# Shaping a nanobody against ferrous iron transport protein A

A phenylalanine near the N-terminus is the most distinctive residue of this site on ferrous iron transport protein A from Dubosiella newyorkensis. Its ring projects from a loop, and several side chains of the starting nanobody gathered around it. All structures and binding effects described here were computed, and none has been checked by experiment.

Target sequence: MPLSFCKVDVVYPIEKITGKDSMRTHLRNLGIVEGESIVIKNAIQKNLIVEIKGIRIALDATLAQRIMVGKEIQ

Starting nanobody: EVQLVESGGGLVQPGGSLTLSCAASGFTFSDAYMAWYRQAPGKKRELVAGIDDGGNTYYMDSVKGRFTISRDNAKNSVYLQMNSLRAEDTAVYYCAAVLFNGRPIHYWGQGTLVTVSS

A model of the two together, with the target as the first chain:
């Protein structure tokens, strides 16, 4: 499911990055890749604050919809 | 004060159809992402369908081609048209608003029960 619909403070595995190659490359450069875990920490002004490998990153909500996650990891 | 009120649930035979409605208030509806979740007894709540502020839609694989999410920004409402219903679609269905202006990000309705049984 798209990351933008995911719950706060819940760990999700990244399963797929969708969209054009340039967008996929941009997300990969931020460390957002298939197989990594992602957690939403907050939302401010249509930005999601996510945590990956202990690092917090701000993502535009539209960009976050390109991040497809699987079932939550407890 | 965000409020979401679902309606349209009920008992239906397999192969039947239902339309769920959700009336929203207390936020700028046109800016929100809207979604339908469901929860069957003993199972986790799962995203069924979502619709963003530009009208782009998402469906879980098991409902693609059978369910349609839509929104009417003039009525502050979101809908789920459910066709070709199956026993596994039996659940409490929840309307959700996804807001990007603080915590919690998700707001939930009270739920409406859909039972698919012969």
């Amino acid at each position: 499911m798209p990351l933008s619909f995911c719950k706060v403070d819940v760990v999700y595995p990244i399963e797929k990055i969708t969209g054009k190659d340039s967008m996929r490359t941009h997300l990969r450069n931020l460390g957002i890749v298939e197989g990594e875990s992602i957690v939403i920490k907050n939302a401010i002004q249509k930005n999601l604050i996510v945590e990956i490998k202990g690092i917090r990153i701000a993502l535009d909500a539209t960009l976050a919809q390109r991040i497809m996650v699987g079932k939550e990891i407890q | 004060e965000v409020q979401l009120v679902e309606s349209g649930g009920g008992l239906v035979q397999p192969g039947g159809s239902l339309t769920l409605s959700c009336a929203a208030s207390g936020f700028t509806f046109s800016d929100a992402y809207m979604a339908w979740y469901r929860q069957a007894p003993g199972k986790k709540r799962e995203l069924v369908a979502g619709i963003d502020d530009g009208g782009n839609t998402y469906y879980m694989d098991s409902v693609k081609g059978r369910f349609t999410i839509s929104r009417d920004n003039a009525k502050n409402s979101v809908y789920l048209q459910m066709n070709s219903l199956r026993a596994e679609d039996t659940a409490v269905y929840y309307c959700a608003a996804v807001l990007f202006n603080g915590r919690p990000i998700h707001y939930w309705g009270q739920g409406t029960l859909v039972t698919v049984s012969s």

Numbering runs sequentially along each chain, without an antibody scheme. At the start, binder Y33, A35 and L47 lay against that phenylalanine, target F5, while Y37 and H106 hydrogen-bonded to its backbone. Binder D31 and D53 engaged target K46, Y58 covered target M1, P2 and M68, and CDR3 ran alongside the target strand containing A43. Each candidate was made from the current lead, the best design up to that point, and compared with it.

## Candidate 1: Y33K, L99F

Binder Y33 in CDR1 rested on target S4 and F5, while L99 in CDR3 had no steady contact. Replacing them with lysine and phenylalanine was predicted to impair binding. No reliable pose emerged. A charge beside the F5 ring may have been unfavorable, although the two replacements could not be separated.

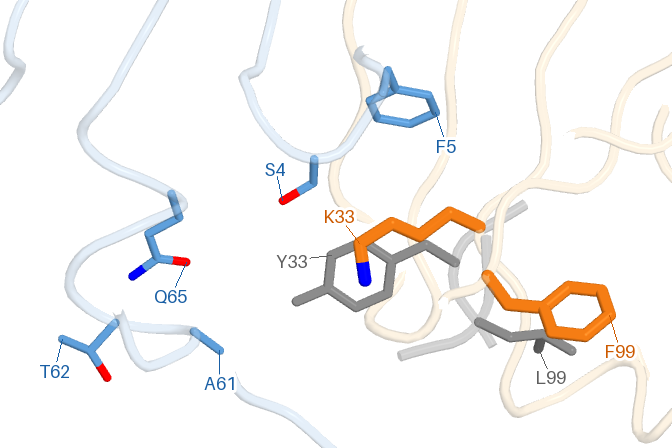
Y33K and L99F near target S4, F5 and Q65, with old side chains in gray, new ones in orange and target residues in blue. These views use one predicted model apiece and draw its polar contacts as dashes; the description keeps to bonds found in a majority of the models.

## Candidate 2: D53Y, N101I, H106A

In CDR2, D53 formed a salt bridge with target K46. In CDR3, N101 grazed target A43, and H106 hydrogen-bonded to the F5 backbone. Together, these replacements were predicted to impair binding severely, and the complex could not be modeled with confidence. Removing two polar anchors at once was a plausible cause.

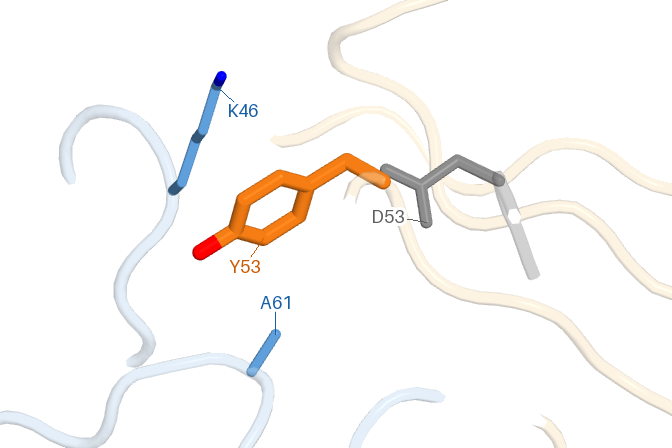
D53Y with target K46 and A61.

## Candidate 3: D52K, L99K

Lysines replaced CDR2 residue D52, which only brushed target Q65, and the noncontacting L99. Predicted binding was essentially unchanged, so the starting design remained the current lead. K52 made glancing contacts with target S4, F5, A61 and Q65, and K99 found no steady partner. Neither original side chain appeared to contribute much.

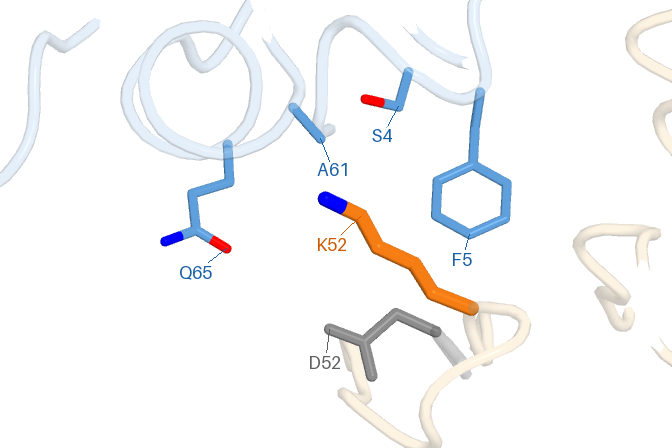
D52K with target S4, F5, A61 and Q65.

## Candidate 4: Y33S, A35D

Both of these CDR1 positions lay against target F5, with Y33 also touching S4. The pair was predicted to impair binding greatly. There was no trustworthy pose to inspect, but burying a carboxylate against a phenyl ring is usually costly, and serine offered little surface to replace the tyrosine.

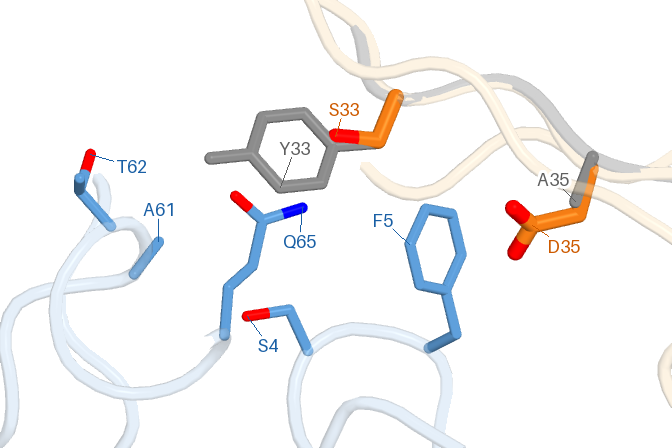
Y33S and A35D laid onto the earlier design's pose, near target S4, F5 and Q65.

## Candidate 5: M34L, I51F, R103Q

Binder M34 and I51 had only marginal contact with target F5. R103 in CDR3 formed a salt bridge with target D9 and a hydrogen bond to the K41 backbone. This combination was predicted to impair binding, and its placement was uncertain. Glutamine could not preserve the charge pair, and the other replacements may have disturbed the nanobody's core, where these positions usually point.

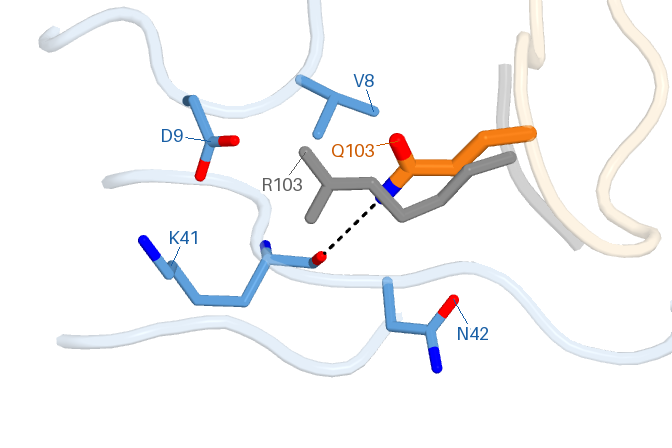
R103Q with target V8, D9, K41 and N42.

## Candidate 6: A35S, D52V

Serine replaced A35, which sat against target F5, and valine replaced D52, at the fringe of target Q65. The pair was predicted to improve binding substantially, and this design became the current lead.

S35 kept the contact with F5, while V52 packed against both F5 and the helix residue Q65. Binder N56 gained a hydrogen bond to Q65, and D53 added packing on target K46. Binder Y37 lost its hydrogen bond, and F100 left target L48. Trading a carboxylate for a compact nonpolar group beside F5 was the likeliest benefit, though neither replacement was tested alone.

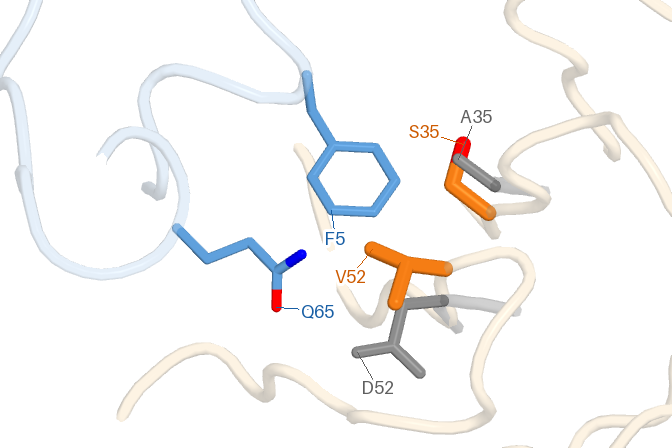
D52V and A35S with target F5 and Q65.

## Candidate 7: S35Y, V52G

The same positions changed again, with tyrosine for S35, next to target F5, and glycine for V52, which touched F5 and Q65. These replacements were predicted to impair binding sharply. No dependable pose was found. Tyrosine probably crowded the space around the ring, while glycine removed the valine's packing surface.

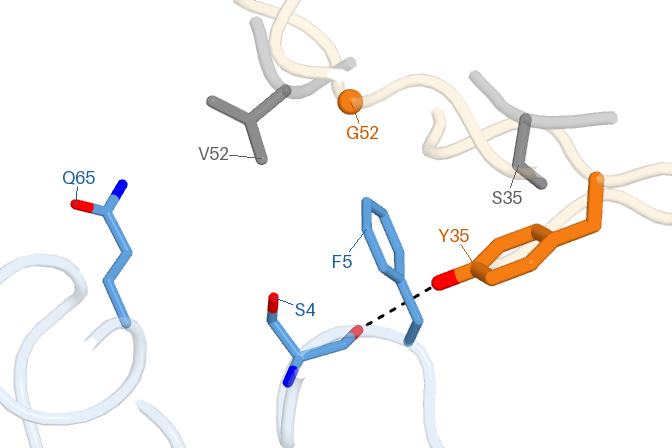
S35Y and V52G with target S4, F5 and Q65.

## Candidate 8: Y58L, P104M

Y58 in CDR2 covered target M1, P2 and M68, and P104 in CDR3 nestled against target V8, N42 and A43. Leucine and methionine here were predicted to impair binding heavily, leaving the pose unresolved. Both are hydrophobic, so shape may have mattered: leucine lacks a broad aromatic face, and methionine cannot restrain a loop as proline does.

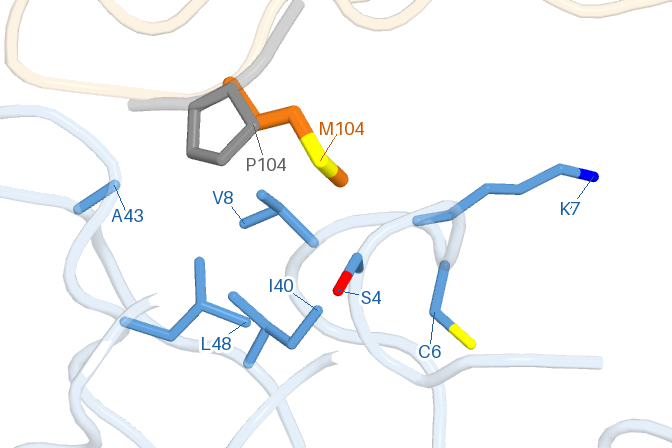
P104M laid onto the earlier design's pose, near target V8, I40, A43 and L48.

## Candidate 9: N56S, F100W

Binder N56 hydrogen-bonded to target Q65, and F100 in CDR3 leaned on target K46. Shortening the first and enlarging the second was predicted to impair binding.

W100 reached target S4, A43, K46 and L48, but S56 scarcely met Q65. Binder D31 and Y33 lost their contacts with K46, and V52 came off Q65. The larger ring's extra packing apparently did not repay those losses.

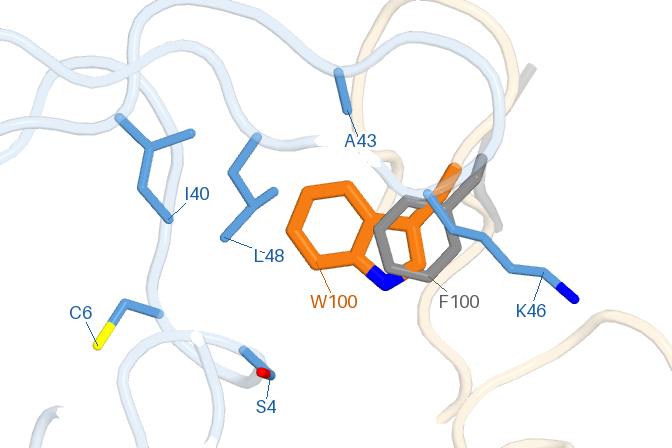
F100W with target S4, A43, K46 and L48.

## Candidate 10: D31E, D53S

Both aspartates held target K46, D31 through a backbone hydrogen bond and D53 through packing and a salt bridge. Their replacement was predicted to impair binding markedly. Neither E31 nor S53 kept a steady contact, and binder Y33 also lost K46, although Y37 regained its bond to target F5. Releasing the lysine was the probable cost, and an acid at position 31 was not enough to prevent it.

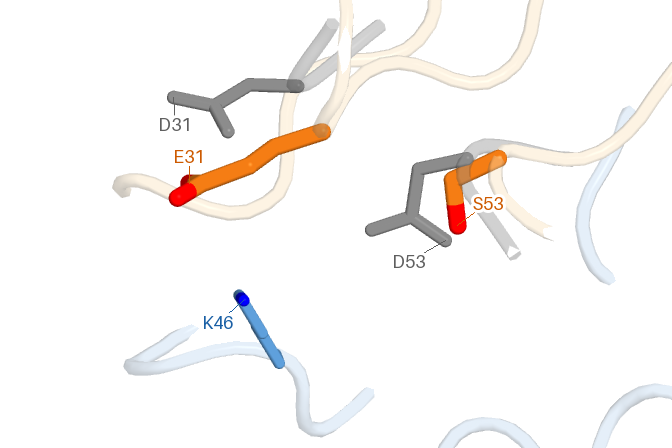
D31E and D53S with target K46.

## Candidate 11: D53N, N56D, F100Y

These replacements neutralized D53, the charge partner of target K46, put a charge on N56, which bonded to target Q65, and added a hydroxyl to F100, beside K46. They were predicted to impair binding strongly.

Y100 hydrogen-bonded to the target S4 backbone and touched A43 and L48. However, N53 and D56 only skimmed their former partners, and binder D31 and Y33 let go of K46. Again, new contacts seemed a poor exchange for those with K46 and Q65.

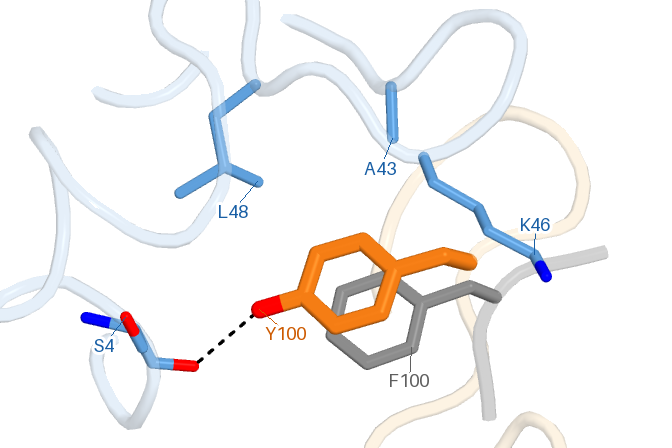
F100Y with target S4, A43, K46 and L48.

## Candidate 12: Y58A, H106Q

Alanine replaced Y58, which lay over target M1, P2 and M68. Glutamine replaced H106, which bonded to the target F5 backbone and touched K7. The result was predicted to impair binding badly, and no convincing pose formed. Alanine presumably left the methionine-rich patch uncovered, and glutamine may not have matched the histidine's geometry.

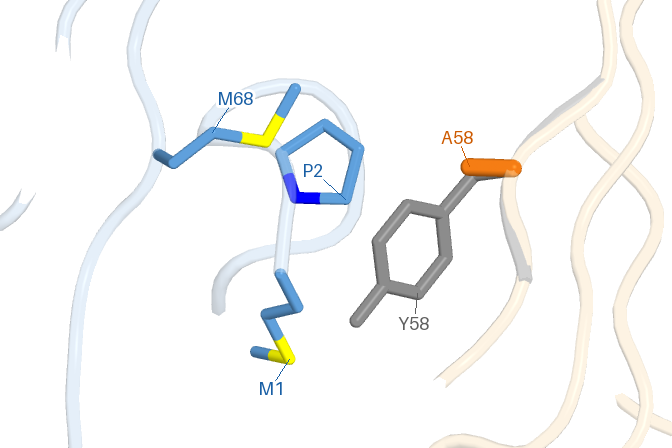
Y58A laid onto the earlier design's pose, with target M1, P2 and M68.

## Candidate 13: V98I, F100L

In CDR3, V98 had no steady contact, and F100 rested on target K46. Isoleucine and leucine at these positions were predicted to improve binding, and both were carried forward.

With its extra carbon, I98 reached target F5. L100 packed against target A43 and K46 and made backbone-to-backbone hydrogen bonds with Q45 and K46. Binder D31 exchanged its backbone bond to K46 for packing and a salt bridge, R103 gained target V8, and Y33 lost F5 and K46. Isoleucine may have filled a gap beside F5 while leucine let the two backbones settle together.

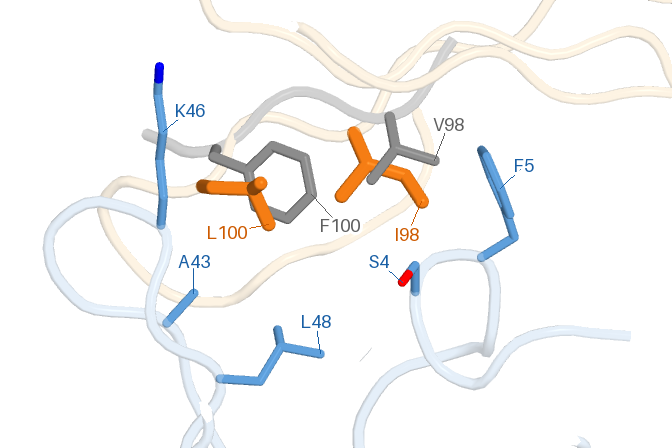
F100L and V98I with target F5, A43, K46 and L48.

## Candidate 14: Y33N, V52N, P104L

By now, binder Y33 packed only against target S4. V52 touched target F5 and Q65, and P104 fitted against target V8, I40, N42 and A43. Replacing all three was predicted to impair binding drastically, with no credible pose. A polar amide at position 52 and the loss of proline's rigidity were both plausible causes, but no single replacement could be blamed.

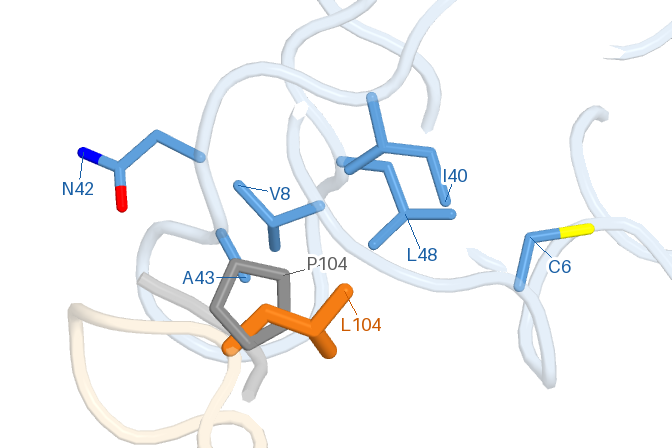
P104L with target V8, I40, N42 and A43.

## Candidate 15: Y33N, G54E, I105T

Asparagine again replaced Y33, beside target S4. This time it came with replacements of G54, which had no steady contact, and I105, which by then only grazed target V8. The set was predicted to improve binding and became the current lead.

N33 hydrogen-bonded to the S4 backbone and packed against target F5, while E54 and T105 added no contacts. Binder S30 and T57 gained backbone hydrogen bonds to target K46 and Q65, respectively, and N56 packed against Q65. Binder D31 and D53 lost packing on K46, as did V52 on Q65.

The contacts pointed to N33, whose short amide suits an exposed backbone, without isolating its effect. They also suggested that the trouble in candidate 14 lay with V52N or P104L.

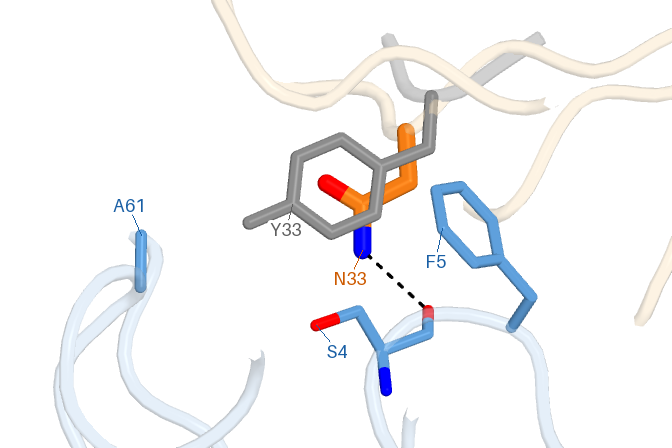
Y33N with target S4, F5 and A61.

## Candidate 16: L100Y, N101T

Binder L100 sat against target A43 and K46 and shared a backbone hydrogen bond with K46, while N101 lightly touched A43. Tyrosine and threonine were predicted to impair binding considerably.

As in candidate 11, Y100 bonded to the target S4 backbone and packed against A43 and L48, giving up K46. T101 had no steady partner, and binder V52 lost target F5. Tyrosine seemed to draw this position away from the lysine.

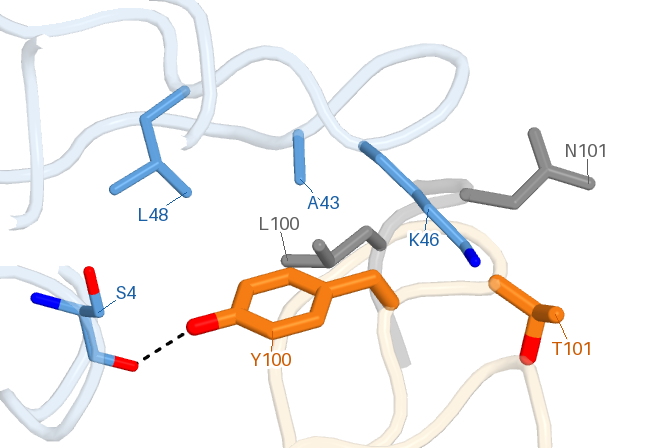
L100Y and N101T with target S4, A43, K46 and L48.

## Candidate 17: G102S, H106V

G102 in CDR3 paired its backbone with that of target A43, and H106 bonded to the target F5 backbone while touching K7. These replacements were predicted to impair binding by a wide margin. S102 preserved the backbone pairing, whereas V106 lost both contacts. That made H106V the stronger suspect, since a valine side chain cannot hydrogen-bond, though serine might also have strained the loop.

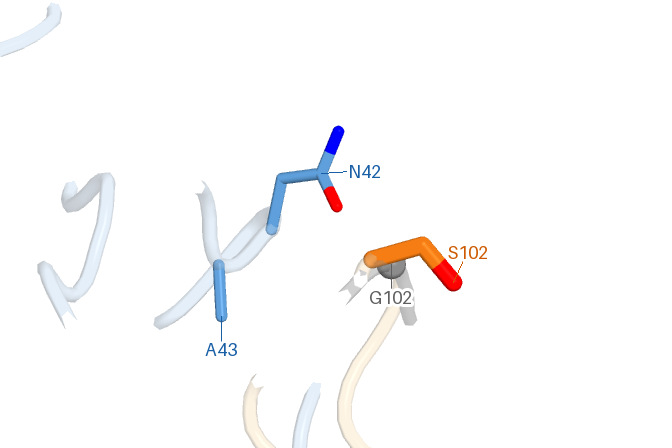
G102S with target N42 and A43.

## Candidate 18: Y58M, L100S

Methionine replaced Y58 over target M1, P2 and M68, and serine replaced L100 against target A43 and K46. The pair was predicted to impair binding severely and gave no reliable arrangement of the complex. Flexible methionine probably substituted poorly for a flat ring, and serine offered little to the nonpolar stem of K46.

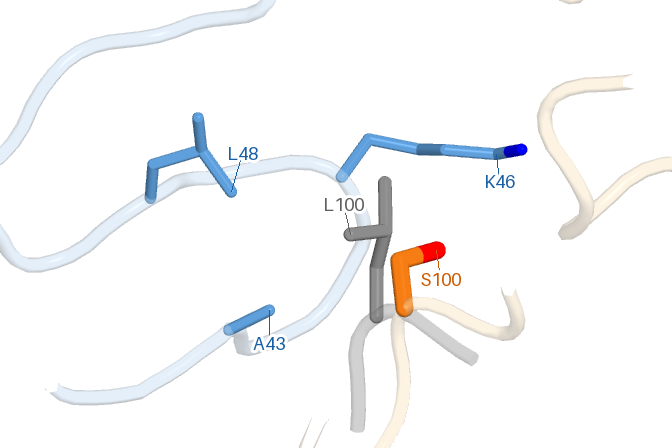
L100S with target A43, K46 and L48.

## Candidate 19: S30Y, L100D

Binder S30 and L100 both made backbone hydrogen bonds with target K46, and L100 also packed against it and A43. Tyrosine and aspartate were predicted to impair binding greatly. Without a trustworthy pose, the cause stayed uncertain. Despite the nearby positive charge, position 100 seemed to need a nonpolar side chain, and a bulky Y30 may have disturbed CDR1.

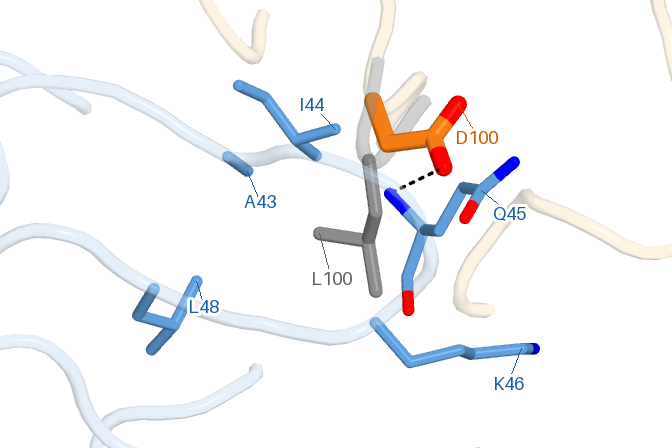
L100D with target A43, Q45, K46 and L48.

## The final design

Candidate 15 was the best overall, carrying Y33N, A35S, D52V, G54E, V98I, F100L and I105T. Together, these replacements were predicted to improve binding greatly over the start, and the interface was modeled with confidence.

Final nanobody: EVQLVESGGGLVQPGGSLTLSCAASGFTFSDANMSWYRQAPGKKRELVAGIVDEGNTYYMDSVKGRFTISRDNAKNSVYLQMNSLRAEDTAVYYCAAILLNGRPTHYWGQGTLVTVSS

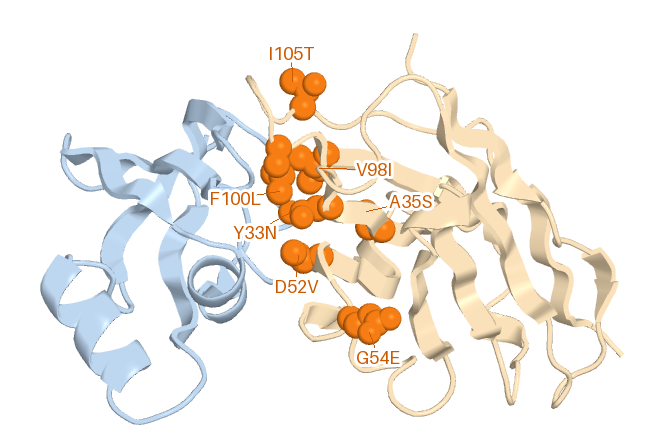
The whole final complex, with the target in pale blue, the binder in pale orange and side chains that differ from the start as orange spheres.

## What this target wants from a binder

The predictions favored surrounding target F5 with small or aliphatic, uncharged side chains, here binder N33, S35, L47, V52 and I98. Binder N33 and H106 supplied hydrogen bonds to the backbone of the same target loop. Target K46 was best served by backbone hydrogen bonds from binder S30 and L100, leucine packing at position 100 and a nearby aspartate, initially D53 and finally D31.

Around these anchors, the models favored aromatic Y58 over target M1, P2 and M68, with binder N56 and T57 meeting target Q65. In CDR3, they favored keeping G102 and P104 against the target's A43 strand, and positively charged R103 opposite target D9.

Because replacements always came in groups, the warnings are inferences. The predictions argued against bulk or charge at binder position 35, glycine or asparagine at 52, and tyrosine, tryptophan or small polar residues at 100. Every candidate that gave up Y58, P104 or H106 had much weaker predicted binding, and extra contacts elsewhere did not appear to compensate for releasing target K46.